Designing a nanobody against an Enterococcus PqqD family protein

A glutamate sits in a loop just past a run of hydrophobic strand residues on the target, a PqqD family protein from Enterococcus. The starting nanobody lays its CDR3 loop over this glutamate, pairs backbone to backbone with the strand and extends side chains toward the nearby helices. Its CDR2 meets the neighboring strands and a short loop.

Target sequence: MKLNKAISYEKLGNTIYLSSDEGIFLLENEVATYIFDLLTKEQTIKEIKLKVKEKFSHANELTKEGTDLFIENFLTDLSKRSIVC

Starting nanobody: QLQLVESGGGLVQPGGSLRLSCEASGFTFSNYVFGWYRQAPGKQRELVAFIDTDANTIYADSVKGRFTISRDNAKNTVYLQMNSLRPEDTAIYYCATRRSGLLRRLGDFPYWGKGTPVTVSS

Predicted starting complex, target first:
């Protein structure tokens, strides 16, 4: 999966502003913005999960099981809104 | 309980200035984004200004250069500085908020204040 070519976006500080035919959306979470950056190239869900866990393994507050569910729900939301394909 | 209380509205002459305040309680203020909306009689409510958790801002074209949204996380307050006011700025002004999120629409707010009226006339 990767970003839909029709999506325009702009990064302002820690927020990504997305322009789509459904309107303007905001990604306001550090993990969400990292996943979005990964999706500028083709990725599998397995690769995304591994990279997120490696990137944020030092936070100590994240559970491994909660991280997988978070990623799955987030990617589903992106697909529902045609942000990824 | 999440609450938003607007203040600072009133009667002002054309060309004048007002500063609206939105005092928030019942949540971690720094995790929330805010919008100022206005509704003139017989018109739809419209977004005037938006501020995110990093204080990045978006304005309606009709108010760009005249209005400034800001936030003070220490006082749990959002402001709207309104300069060079015009009769067409007459409306009830509402503060709105939501928690910052993973993926959210710009103008999708579940929490609203009761509003503060602003009248611009001679």

None of these binders has been made or assayed, and all structures and binding effects are computed. Residues are numbered sequentially along each chain, not by an antibody scheme. Each mutant is built from the baseline, the best design so far, and compared with it.

What does L106→A do in the binder's CDR3? Prediction: the mutant is a poorer predicted binder, so L106 stays. The leucine lies against target I24 and L26 while its backbone hydrogen-bonds to that of I24. The alanine cannot be placed reliably, but a lone methyl group would probably cover less of this hydrophobic surface.

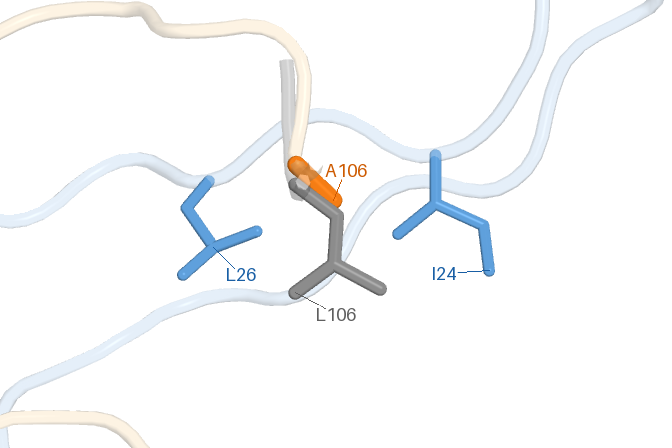
L106→A near target I24 and L26, with the old side chain gray, the new one orange and target residues blue. Each close-up shows one of several predicted models, with close polar atoms joined by dashes; the discussion ignores those that don't recur across predictions.

How does L102→M fare, where CDR3 faces the target's helices? Prediction: it is predicted to bind far better and becomes the baseline. Leucine touches target N29, F70 and F74. Methionine keeps N29 and F74 and trades F70 for V31 and A32, while binder L103 also gains contact with F74. The longer, unbranched side chain seems to fit more easily between the helices.

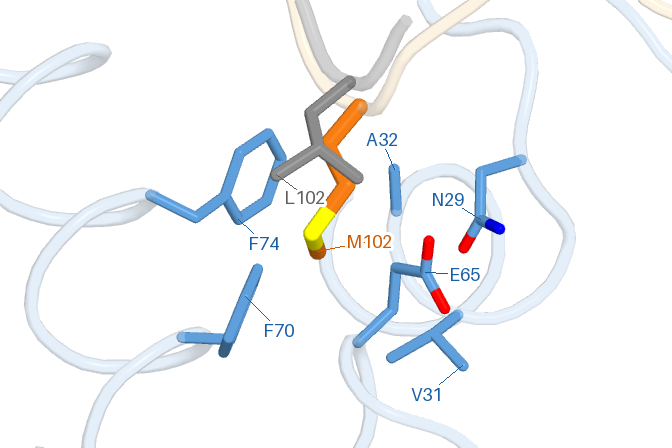
L102→M among target N29, V31, A32, F70 and F74.

What about an aromatic ring at the same position, M102→Y? Prediction: the edit is predicted to be harmful, and methionine remains. Tyrosine retains target N29, A32 and F74 and picks up F70, but loses V31. A rigid ring may follow this surface less closely than a flexible chain.

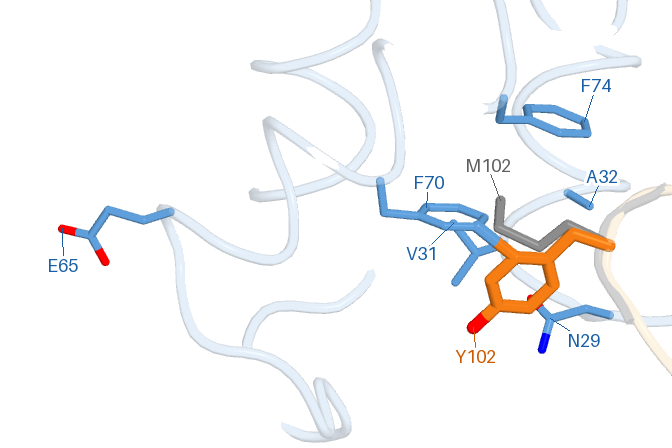
M102→Y among target N29, V31, A32, F70 and F74.

In the binder's CDR2, what follows from N56→Y? Prediction: modelled binding is about the same, so the baseline keeps N56. Asparagine rests on target L12 and hydrogen-bonds to its backbone. Tyrosine touches L12 and G13 and bonds to the G13 backbone instead, apparently an even exchange.

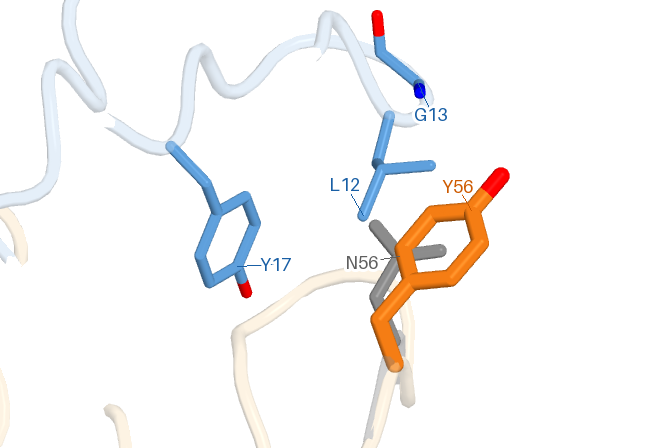
N56→Y beside target L12, G13 and Y17.

What happens when a long CDR3 side chain becomes a short one, R104→S? Prediction: the edit is predicted to be harmless but brings no gain, and is not kept. Both residues hydrogen-bond to target L26 through backbone atoms alone, which probably explains why the swap matters so little.

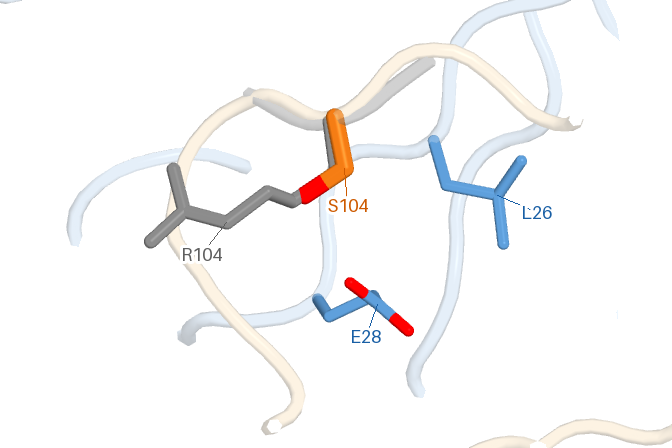
R104→S beside target L26 and E28.

And R105→N, at the next binder residue? Prediction: this mutant is predicted to bind worse, leaving the baseline unchanged. Arginine forms a salt bridge with target E22, hydrogen-bonds to its backbone and leans on F25, though it lies near the target's positive R81. Asparagine retains only F25. Losing the links to E22 appears to outweigh any relief from charge repulsion.

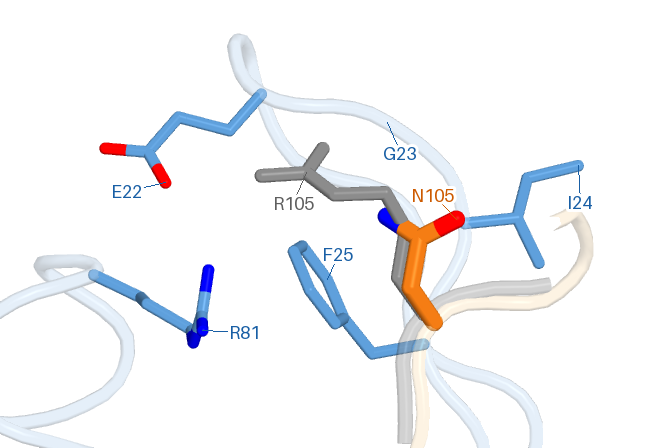
R105→N near target E22, F25 and R81.

What is the effect of S100→P in CDR3? Prediction: the mutant is a better predicted binder and becomes the baseline, carrying M102 with it. Serine and proline both sit against target E28, so the contacts do not explain the gain. Proline restricts the backbone and may help hold the loop in its bound shape.

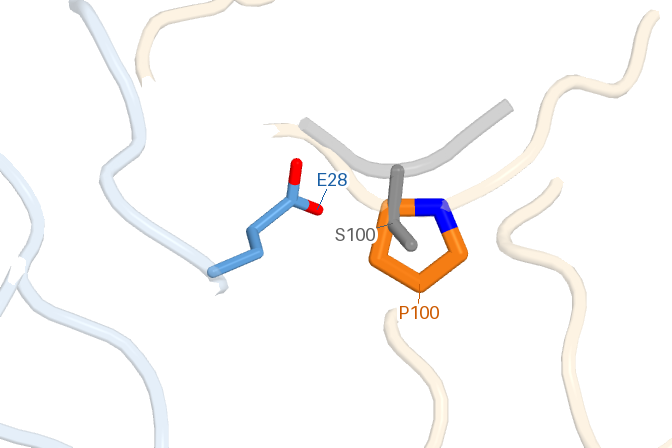
S100→P next to target E28.

How does a hydrophobic side chain do at binder position 105, with R105→L? Prediction: it is predicted to be harmful, so arginine stays. Leucine touches target G23 and F25 but makes neither bond to E22. Elsewhere, binder D54 loses its hydrogen bond to the target's N14 backbone. The loss shared with the asparagine mutant is E22, making that the likelier cause.

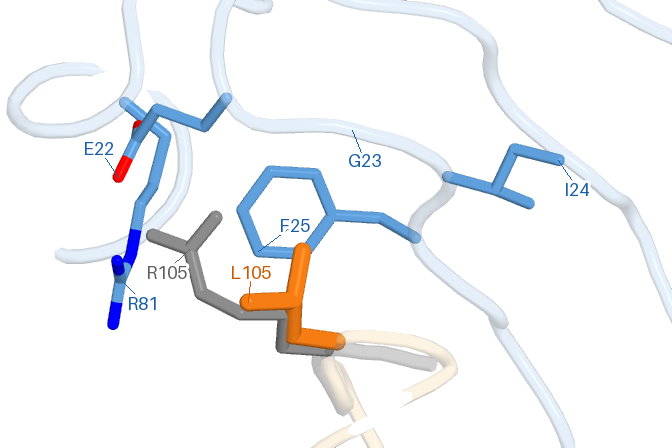
R105→L near target E22, G23, F25 and R81.

With P100 in place, what does the reversal M102→L do? Prediction: it gives a far poorer predicted binder, and M102 is retained. Leucine meets target N29 and F70, giving up V31, A32 and F74. The preference for methionine therefore holds with either serine or proline at binder position 100.

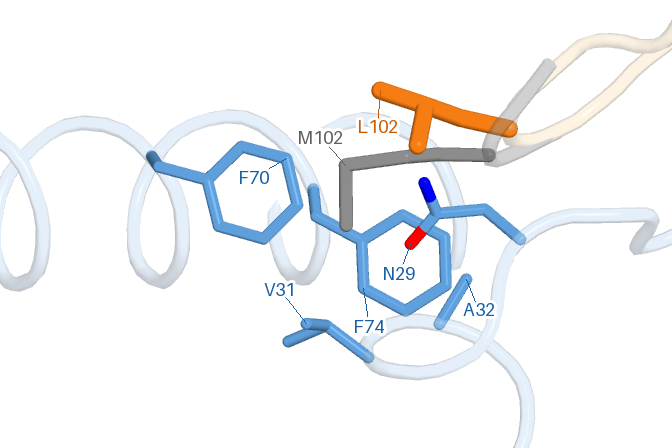
M102→L among target N29, V31, A32, F70 and F74.

What if two adjacent CDR3 residues change, M102→Y and L103→I? Prediction: the mutant is predicted to bind far worse, and neither edit is kept. Tyrosine again trades target V31 for F70. Isoleucine keeps target F25, L27 and F74 and adds R81, but loses D77, L78 and I83. The salt bridge from binder R105 to target E22 also disappears. Branching near the backbone may fit poorly at 103, although the cost cannot be divided between the edits.

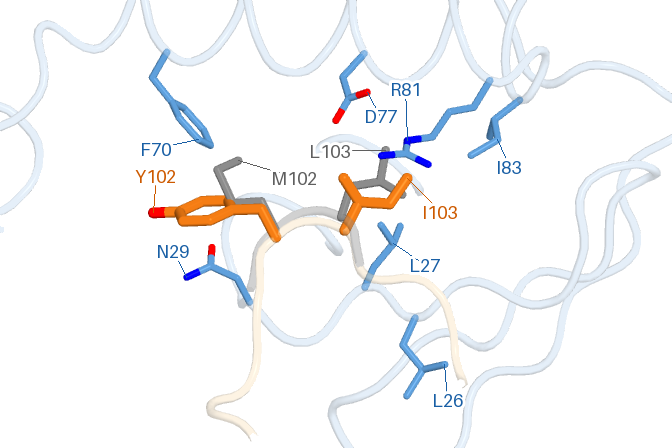
M102→Y and L103→I near target L27, N29, F70, D77, R81 and I83.

What does a positive charge do in CDR2, through N56→R? Prediction: the edit is predicted to be very harmful, so N56 stays. In this baseline asparagine simply touches target L12, and arginine touches both L12 and G13. However, binder F50 loses target Y17, and binder D54 loses its bond to N14. Since bulky tyrosine is tolerated here, arginine's charge or reach may be what unsettles CDR2.

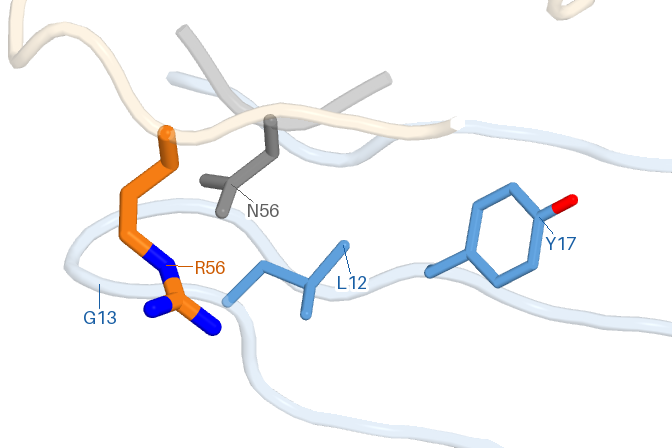
N56→R beside target L12, G13 and Y17.

How does F50→L, a swap between hydrophobic residues in CDR2, turn out? Prediction: the mutant is a much poorer predicted binder and is set aside. Phenylalanine spans target Y17 and L26. Leucine's placement is too uncertain to describe, but it may lack the broad, flat surface needed to cover both.

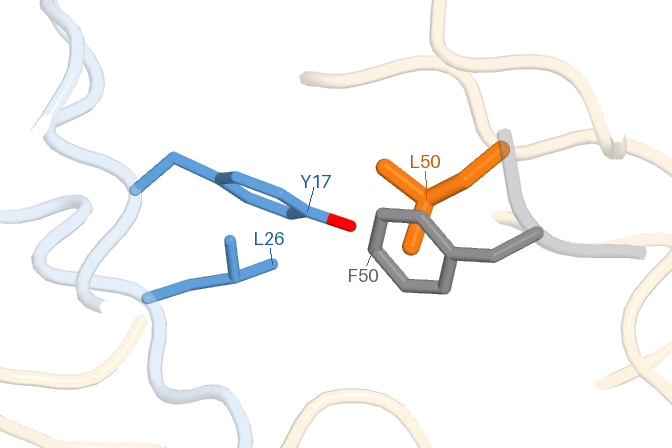
F50→L near target Y17 and L26.

What comes of pairing R104→K with P110→D in CDR3? Prediction: together they are predicted to be helpful, and both enter the baseline. Lysine keeps the backbone hydrogen bond to target L26, and neither proline nor aspartate at 110 makes lasting contact with the target. The contacts leave the gain unexplained, and neither edit can be credited alone.

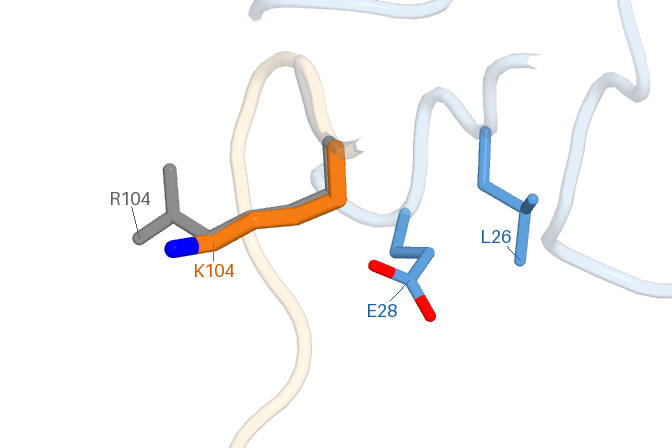
R104→K beside target L26 and E28.

What if both CDR2 aspartates are replaced, with D52→K and D54→T? Prediction: this mutant is predicted to bind far worse, so the baseline stands. Binder D52 hydrogen-bonds to target Y17, and D54 to the backbone of N14. Neither replacement has a dependable modelled position. Lysine cannot accept a hydrogen bond as aspartate does, but either edit could contribute.

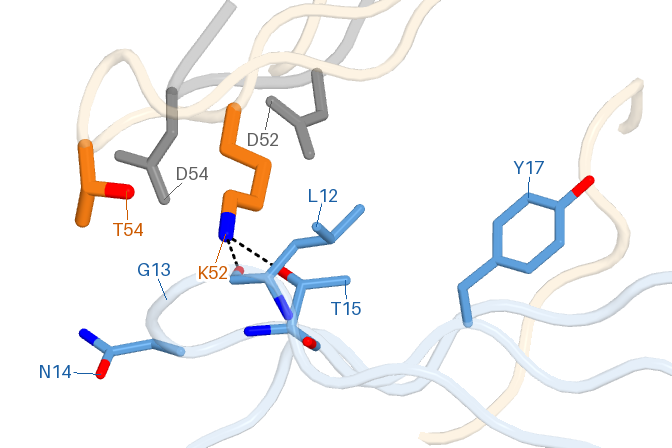
D52→K and D54→T near target L12, G13, N14, T15 and Y17.

What about D54→G on its own? Prediction: it is predicted to bind about as well, and the baseline keeps D54. Glycine gives up the bond to target N14 and has no steady contact of its own, so that bond seems dispensable. This points toward D52→K as the trouble in the previous mutant, though threonine need not behave like glycine.

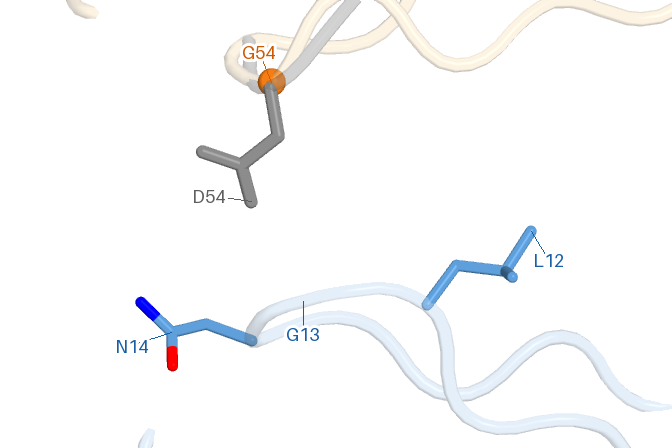
D54→G beside target L12, G13 and N14.

Back in CDR3, how does L103→V fare? Prediction: valine makes a poorer predicted binder, and leucine stays. It still touches target F25, L27, F74, D77 and L78 but no longer reaches I83, and binder R105 loses its salt bridge to E22. The isoleucine mutant shares both losses, suggesting that leucine's shape fills this pocket and helps position R105.

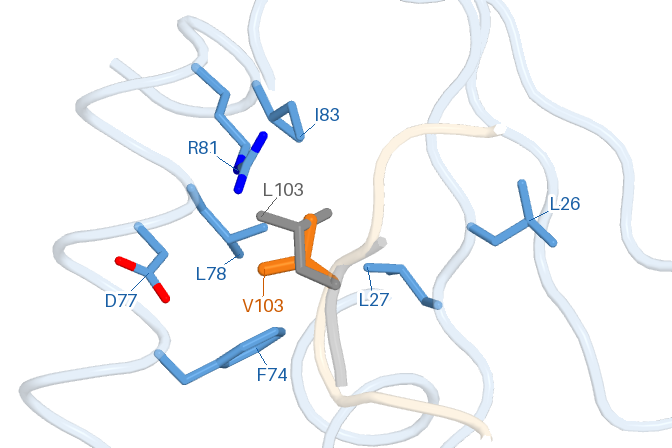
L103→V among target L27, F74, D77, L78 and I83.

What do L103→D and R105→L do together in CDR3? Prediction: the pair is predicted to be very harmful and is not carried forward. Aspartate gains a salt bridge with target R81, but sits near the negative D77 and keeps only F74 of its hydrophobic neighbors. Leucine at 105 again touches target G23 and F25 without bonding to E22. A charge in an oily pocket probably adds to the cost of R105→L, though L103→D is not tried alone.

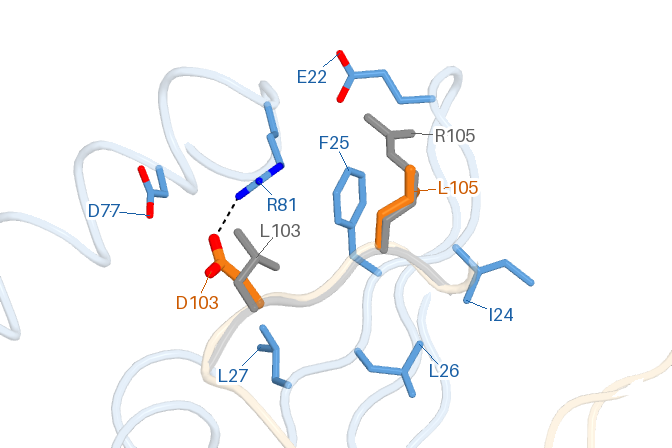
L103→D and R105→L near target E22, F25, L27, D77 and R81.

The best design overall carries S100→P, L102→M, R104→K and P110→D. It is a far better predicted binder than the start, and its interface is modelled with confidence.

Final nanobody: QLQLVESGGGLVQPGGSLRLSCEASGFTFSNYVFGWYRQAPGKQRELVAFIDTDANTIYADSVKGRFTISRDNAKNTVYLQMNSLRPEDTAIYYCATRRPGMLKRLGDFDYWGKGTPVTVSS

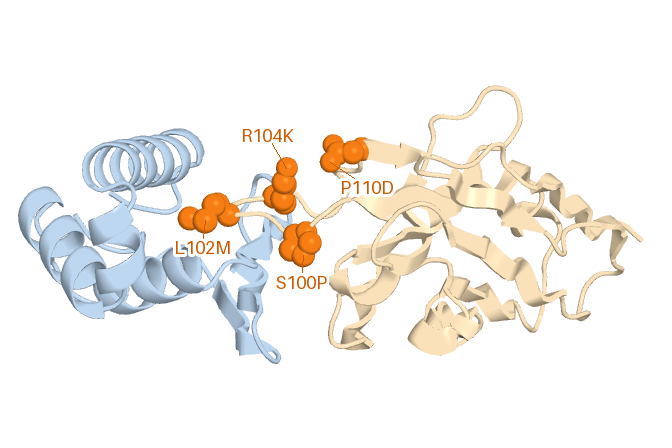
The final complex, with the target pale blue, the binder pale orange and side chains that differ from the start as orange spheres.

The predictions favor a CDR3 whose backbone pairs with target I24, L26 and E28 while its hydrophobic side chains fit the surrounding surface. On the binder, that means flexible methionine at 102 rather than leucine or tyrosine, leucine at 103 between strand and helix, and leucine rather than alanine at 106. Arginine at 105 is preferred, apparently for its bonds to target E22. Proline is favored at 100, as is K104 together with D110, although 104 contacts the target through its backbone and also tolerates serine.

In the binder's CDR2, the predictions favor aromatic F50 and, less certainly, a hydrogen-bonding aspartate at 52, both facing target Y17. Position 54 tolerates glycine and 56 tolerates tyrosine. The predictions argue against arginine at 56, the K52 and T54 combination, uncharged replacements at 105, and a shorter, beta-branched or charged side chain at 103.